Designing a nanobody against an Hfx-Cass5 domain

A loop tryptophan, set just ahead of a helix lined with histidine, threonines and glutamate, marks this site. The target is an integron cassette protein with an Hfx-Cass5 domain, from Bacteroidota, and the sequence may cover just one domain. All structures and outcomes here are a model's predictions, plausible but untested by experiment.

Target sequence: MESDNIQEIGINQNGQLFIKPDKRKFPLIYRTATEVHWDSNKNILYSPKPREWTYLDWFRHIITTLETECDCKLQITPETIWVSIPETLNAEIRNDKK

Starting nanobody: QVQLQESGGGLVQAGGSLRLSCAASGSISFGSIAGWYRQAPGKQRELVAAIYKSDITLYANSVKGRFTISRDNAANTVYLQMNSLKPEDTAVYYCNVNLRDSGGLSEAYWGQGTQVTVSS

The predicted pose of the binder on its target:
């Protein structure tokens, strides 16, 4: 299992959760995972604005997809930048990662 | 070409159960992720449940504890067991599965949809 760091994690103006890996790129992720997308200009993974699933559910979907399908474990570090994420959601995500 | 056959839908009373099946045919194998989506009248199609290659599962909050996604790789079939059904579960349900063909190419495929109607 290879690992990489999360450089940024946030919610964009369209209400979509995004995750920017430090080093890895996933331009073909759409073939592997339902509704996980890659923006090659920004080098981010992103998911749709939540409807039935919560932001935490979409975070879990992205992370699980990368671990199981791409053999890549993304890690939250002290250097991870959090963009427009409420403190309660930040706590949920950090607790889910342990 | 890969074909997906969805079955198990229908009309059921609230509190009842249904089991949806999505079977893949041809010279194929399951690749990675399978999921069930649903689309209620006037709404966008939404992810309900996902099962990953490692058999980890994730569910929408509205169905946790009531629905169970599972898969039988030998039968190339994904299931959705739906218990304690509510009128709010009324929708067309679609499977979406990642399949690897005989040439090794892996890609996501959609079923044609199966109607689930839950009456009060």
């Amino acid at each position: 299992m290879e690992s990489d760091n999360i450089q940024e994690i946030g919610i964009n103006q369209n209400g979509q959760l995004f995750i920017k890996p430090d080093k890895r790129k996933f331009p073909l992720i759409y073939r592997t995972a339902t509704e996980v997308h890659w923006d090659s200009n920004k080098n981010i993974l992103y998911s749709p604005k939540p409807r039935e699933w919560t932001y935490l559910d979409w975070f879990r979907h992205i992370i699980t997809t990368l671990e199981t399908e791409c053999d890549c474990k993304l890690q939250i570090t002290p250097e991870t930048i959090w963009v427009s994420i409420p403190e309660t959601l930040n706590a949920e995500i950090r607790n889910d990662k342990k | 070409q890969v074909q997906l056959q969805e079955s198990g839908g229908g009309l059921v009373q609230a509190g009842g159960s249904l089991r949806l099946s999505c079977a893949a045919s041809g010279s194929i194998s399951f690749g990675s992720i399978a999921g069930w989506y649903r689309q209620a009248p006037g709404k966008q199609r939404e992810l309900v449940a996902a099962i990953y290659k490692s058999d980890i599962t994730l569910y929408a909050n509205s169905v946790k504890g009531r629905f169970t996604i599972s898969r039988d790789n030998a039968a190339n079939t994904v299931y959705l067991q739906m218990n304690s059904l509510k009128p709010e579960d009324t929708a067309v349900y679609y499977c979406n599965v990642n399949l690897r063909d005989s040439g090794g190419l892996s890609e996501a495929y959609w079923g044609q949809g199966t109607q689930v109607t839950v009456s009060s």

Numbering is sequential along each chain, with no antibody scheme. At the start, the binder's framework L47 rests on that tryptophan, the target's W53, while its R38 and E46 form salt bridges with the target's E52 and R51. Binder Y52, in CDR2, lies along the target's H61, T64, T65 and T68. In CDR1, binder I33 meets the target's A33, T65 and E69, and in CDR3, binder N96 hydrogen-bonds to the target's T34. Each step mutates the best binder so far, called the parent.

The first step changes S to F at position 32 and Y to F at position 52, and is predicted to diminish binding. Binder S32 hydrogen-bonds to the target's E69, and Y52 to the target's H61. Phenylalanine offers no hydroxyl at either place, which may matter, but the variant has no reliable pose and neither mutation can be blamed alone. The parent stays.

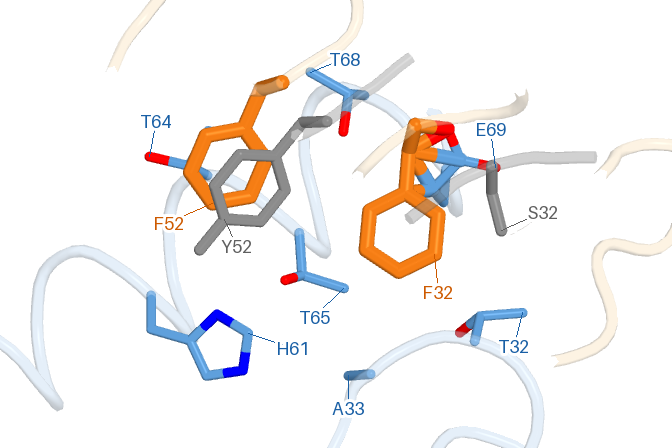
Positions 32 (S to F) and 52 (Y to F), with old side chains gray, new ones orange and target residues, including H61 and E69, blue. The close-ups each come from a single predicted structure, whose polar contacts are dashed; some don't hold up in repeat predictions, and the text doesn't count them.

Changing K to S at position 53 and S to N at position 54, both in CDR2, is predicted to boost binding. Binder K53 hydrogen-bonds to the backbone of the target's T68, whereas S53 bonds to the target's E69 through both backbone and side chain. Binder N54 rests against T68, which the serine only grazes. Short polar groups seem to suit this part of the helix, though the credit is shared. Both mutations enter the parent.

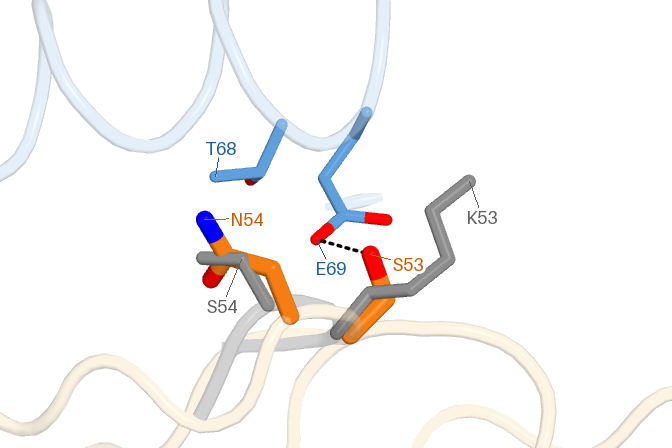
Positions 53 (K to S) and 54 (S to N) beside target T68 and E69.

With I to H at position 33 and Y to A at position 52, binding is predicted to diminish sharply. No dependable pose emerges. Histidine puts a polar ring where isoleucine fits against the target's A33, T65 and E69, and alanine removes the ring lying along the helix. Either could be costly, and both are dropped.

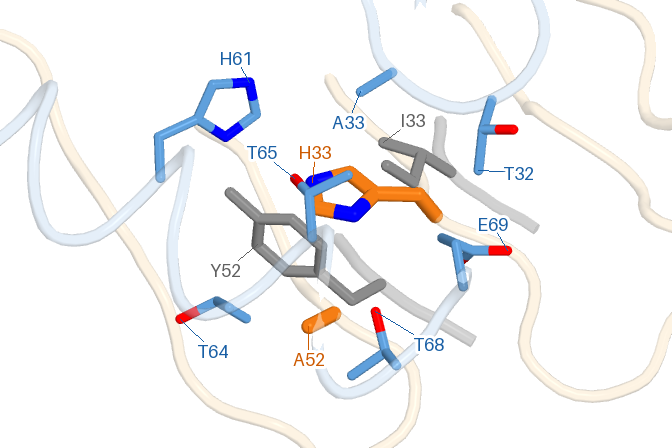
Positions 33 (I to H) and 52 (Y to A) with target A33, H61, T65 and E69.

The next step combines I to P at position 33, L to W at position 58 and Y to D at position 59, and is expected to diminish binding. In the parent, L58 nestles against the target's W53, R60 and H61, while Y59 skims the target's W53 and D57. Proline constrains the backbone, tryptophan may crowd, and aspartate may repel D57, but without a trustworthy pose these remain guesses. None is kept.

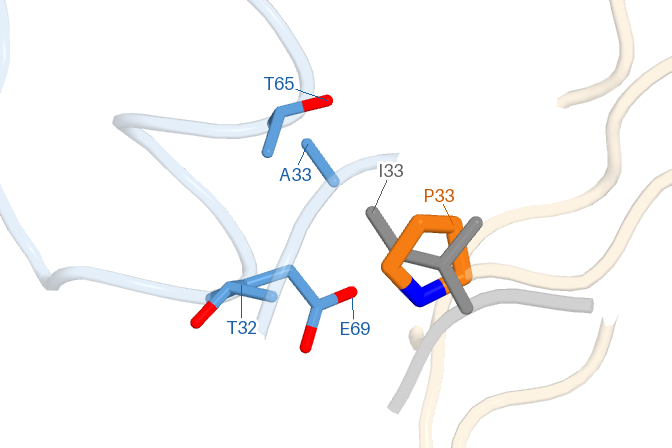
Position 33 (I to P) with target T32, A33, T65 and E69.

A predicted boost in binding follows G to I at position 31, in CDR1. Neither residue touches the target steadily. Elsewhere, binder N98 and S106 settle against the target's T32 and R31, while binder S32 stops packing on the target's E69 and binder Y37 loses a hydrogen bond to its E35. Replacing a flexible glycine may reshape the neighbouring loops. The parent takes on I31.

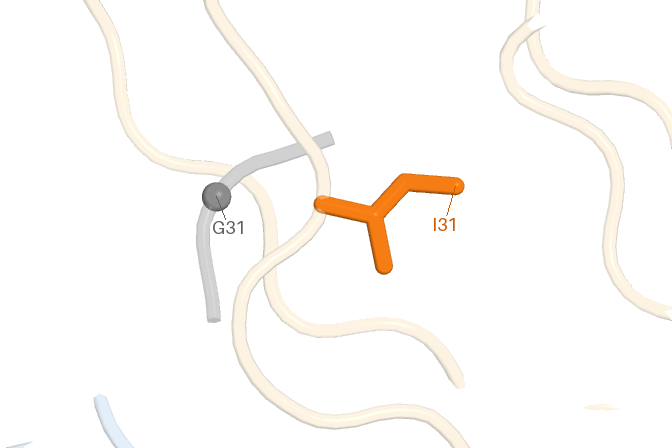
Position 31 (G to I), with no target residue close enough to draw.

Changing Y to H at position 52 is predicted to diminish binding greatly. Histidine keeps the hydrogen bond to the target's H61 and still lies on T64 and T65, but no longer covers T68. Binder S53 also loses its backbone bond to the target's E69. Despite new polar contacts farther away, the smaller ring seems unable to span the helix as tyrosine does. Y52 remains.

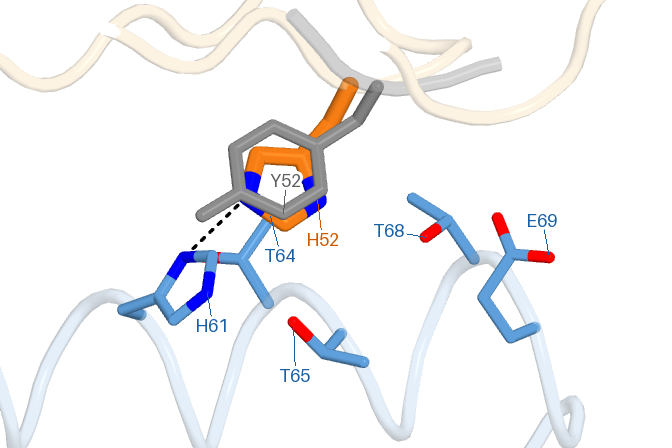
Position 52 (Y to H) against target H61, T64, T65 and T68.

For Y to G at position 59, in CDR2, the model predicts a boost in binding. Tyrosine only brushes the target's W53 and D57, and glycine brushes just W53. The contacts do not explain the gain, though a freer backbone could help. G59 is carried forward.

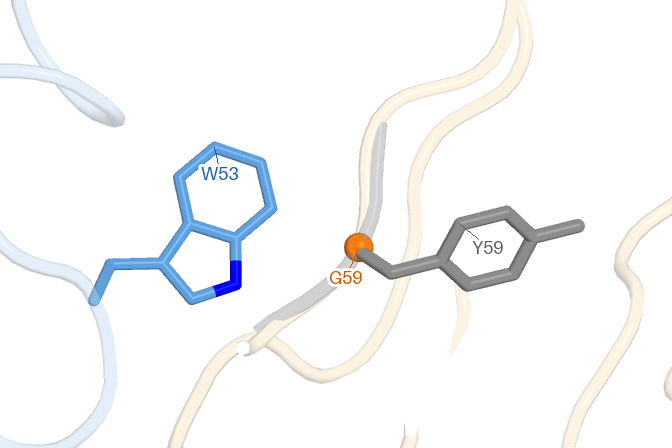
Position 59 (Y to G) near target W53.

Binding is predicted to diminish steeply with Y to T at position 52. Threonine has a hydroxyl, but holds it close to the backbone, probably too close to replace tyrosine's bond to the target's H61. The model finds no settled pose, and the parent is unchanged.

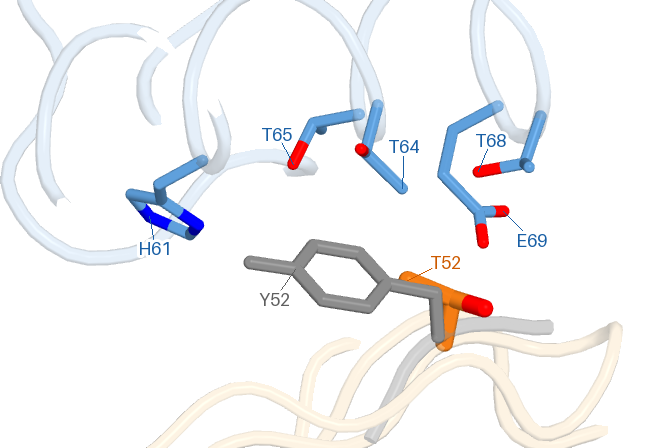
Position 52 (Y to T) with target H61, T64, T65 and T68.

Pairing A to G at position 34, in CDR1, with G to Y at position 59 is predicted to diminish binding. Position 34 has no stable target contact either way, and tyrosine resumes its faint touch on the target's D57. Binder Y37, I56 and N98 gain contacts, so the interface does not explain the loss. Undoing the previous gain at 59 is a plausible cause. The pair is set aside.

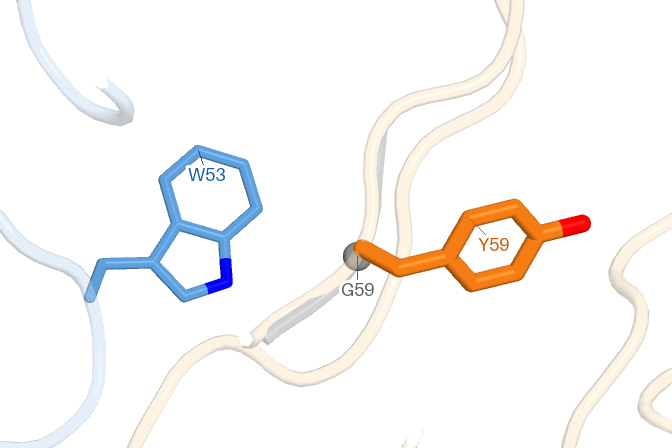
Position 59 (G to Y) beside target W53.

Next comes Y to N at position 52, predicted to diminish binding by a wide margin. Asparagine can hydrogen-bond, but lacks the broad face that tyrosine lays over the target's helical threonines. Its pose is uncertain, and the parent stands.

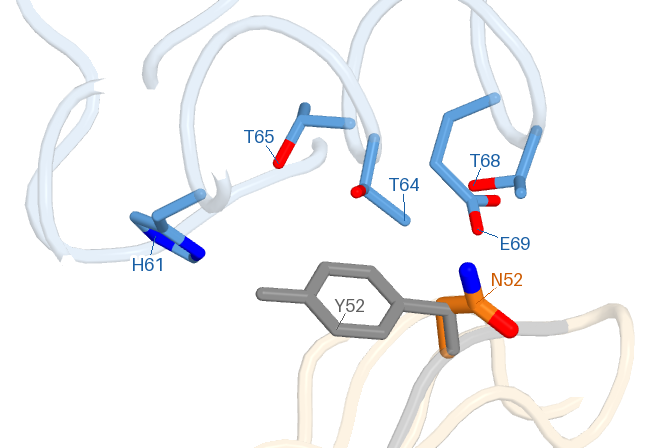
Position 52 (Y to N), laid onto the earlier design's pose, with target H61, T64, T65 and T68.

Y to V at position 52 is likewise predicted to diminish binding severely, and yields no credible pose. Valine could meet a threonine methyl group, but it is short and cannot hydrogen-bond to the target's H61 through its side chain. It is discarded.

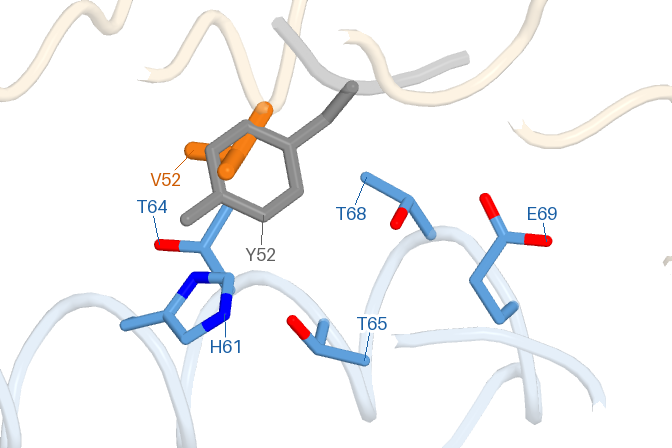
Position 52 (Y to V) with target H61, T64, T65 and T68.

With Y to I at position 52, the prediction is again greatly diminished binding. The pose stays unresolved even with this larger nonpolar side chain, suggesting that hydrophobic bulk cannot substitute for tyrosine's shape and hydroxyl. The parent keeps Y52.

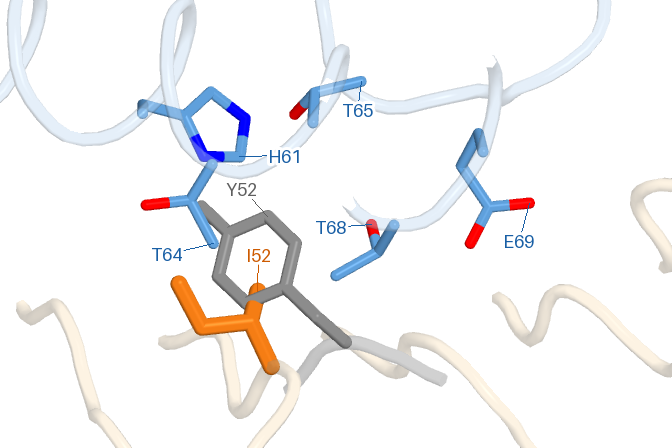
Position 52 (Y to I) with target H61, T64, T65 and T68.

Together, A to G at position 34, G to Y at position 59 and R to K at position 100 are predicted to diminish binding. Positions 34 and 59 behave as before. In CDR3, K100 hydrogen-bonds to the backbone of the target's E69, where arginine has no lasting contact. However, binder N98 loses its packing on the target's A33 and a hydrogen bond to T34, and binder Q44 loses one to the target's R51. These losses may outweigh the gain, and the set is dropped.

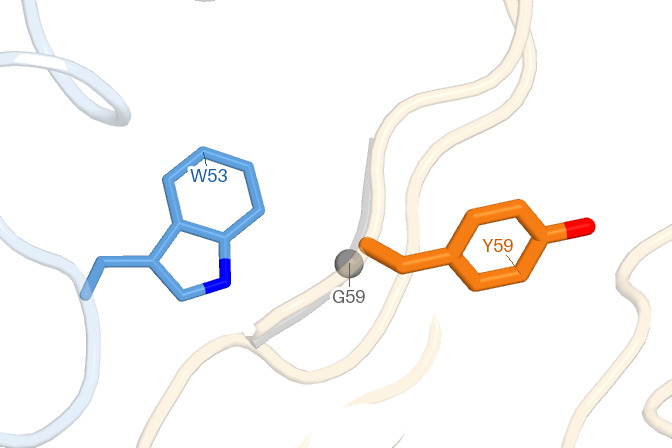
Position 59 (G to Y) next to target W53.

Another step makes I to T at position 56, G to Y at position 59 and R to K at position 100, and diminished binding is predicted. Binder position 56 only grazes the target's T64 either way, Y59 skims the target's W53, and K100 scarcely reaches its E69. Binder N98 trades a hydrogen bond to the target's T34 for one to the T32 backbone. Every return to Y59 has fared worse, though always alongside other mutations. The parent holds.

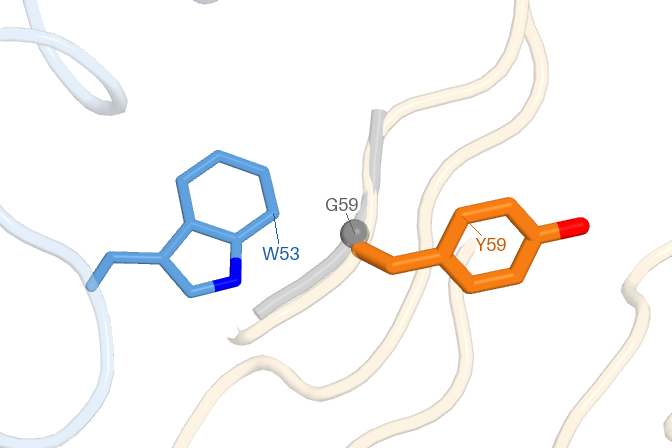
Position 59 (G to Y) shown with target W53.

Combining Y to R at position 52 with L to A at position 58 is predicted to diminish binding heavily. Arginine hydrogen-bonds to the target's H61 and T65 and reaches T68, but no longer packs against H61 or T65. Alanine keeps the target's W53 but gives up R60 and H61, and binder I33 slips off the target's T65 and E69. Extra hydrogen bonding apparently cannot replace close packing on this helix. Neither mutation is kept.

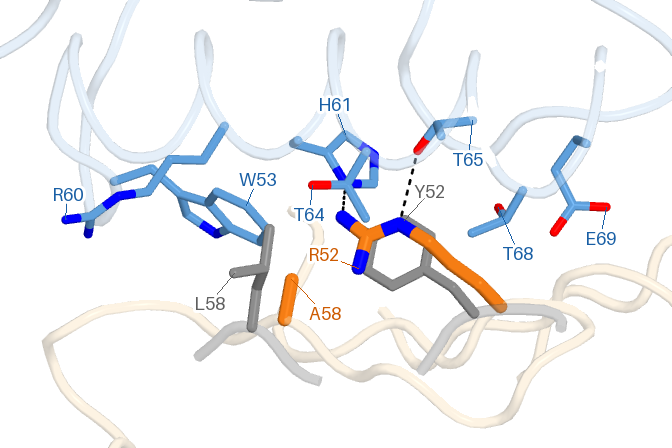
Positions 52 (Y to R) and 58 (L to A) with target W53, R60, H61, T65 and T68.

A to G at position 34, I to T at position 56 and L to I at position 105 are together predicted to boost binding. Binder T56 now sits against the target's T64. G34 makes no steady contact, and I105, in CDR3, gives up leucine's slight touch on the target's R31. Binder Y37 gains packing on the target's T34, and binder N98 a hydrogen bond to the R31 backbone. G34 and T56 appeared earlier in unfavorable sets containing Y59, so context seems to matter, and no single mutation earns the credit. All three join the parent.

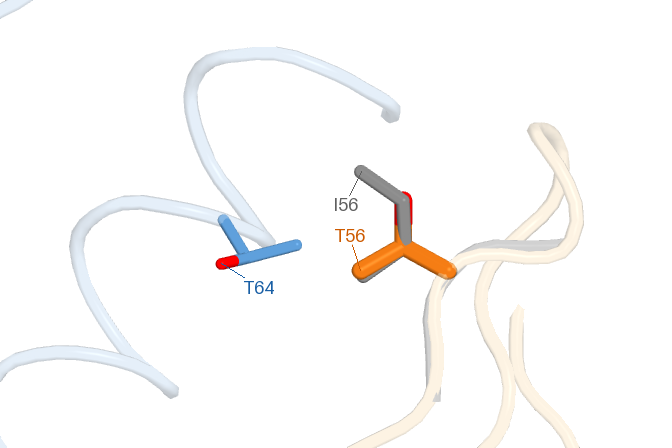
Position 56 (I to T) beside target T64.

Changing N to Y at position 96 and N to Q at position 98 is predicted to diminish binding markedly. Both binder asparagines hydrogen-bond to the target's T34, and N98 also bonds to the backbone of R31 and T34. Y96 merely leans on T34, and Q98 on T32. Binder Y37 gains hydrogen bonds nearby, but the longer side chains seem unable to reproduce the close polar fit. The asparagines stay.

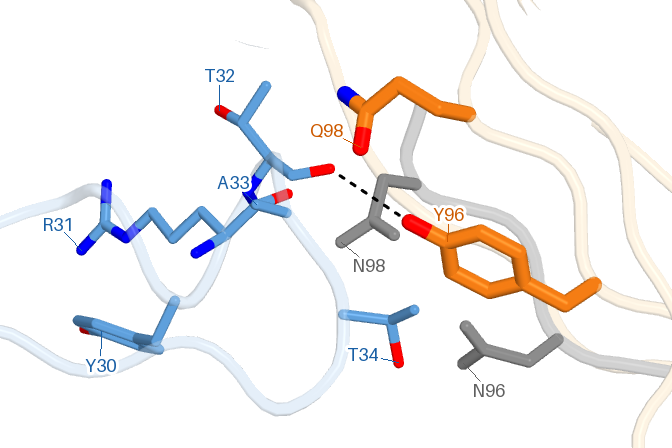
Positions 96 (N to Y) and 98 (N to Q) with target R31, T32, A33 and T34.

The best design carries I31, G34, S53, N54, T56, G59 and I105. It has a confidently modelled interface and is predicted to bind far better than the start.

Final nanobody: QVQLQESGGGLVQAGGSLRLSCAASGSISFISIGGWYRQAPGKQRELVAAIYSNDTTLGANSVKGRFTISRDNAANTVYLQMNSLKPEDTAVYYCNVNLRDSGGISEAYWGQGTQVTVSS

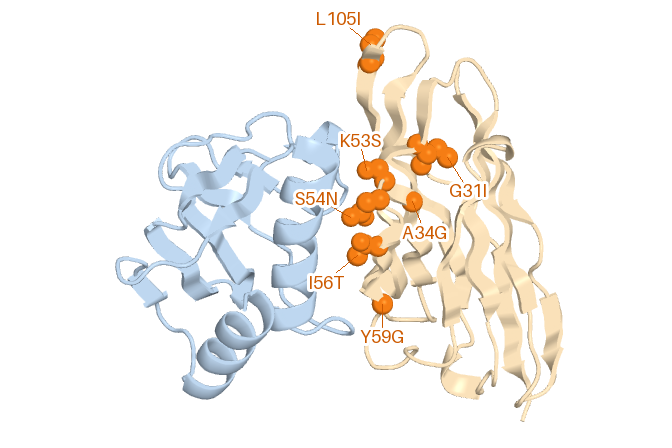
The whole final complex, target pale blue and binder pale orange, with side chains that differ from the start as orange spheres.

The predictions favor a binder that covers the target's H61 to T68 helix with tyrosine at position 52, which combines reach, a flat ring and a hydroxyl. Nonpolar I33 and L58 flank it, and the short polar S53, N54 and T56 meet the target's E69, T68 and T64. Small amides at binder positions 96 and 98 suit the target's R31 to T34 stretch. The binder's framework adds L47 against the target's W53, with R38, E46 and K64 pairing with the target's E52, R51 and D57, though no step mutates these. At the edge of the interface, the model prefers I31 and G59 in the binder. It disfavors replacing Y52, enlarging the two asparagines together, restoring Y59, and trading close packing for extra hydrogen bonds.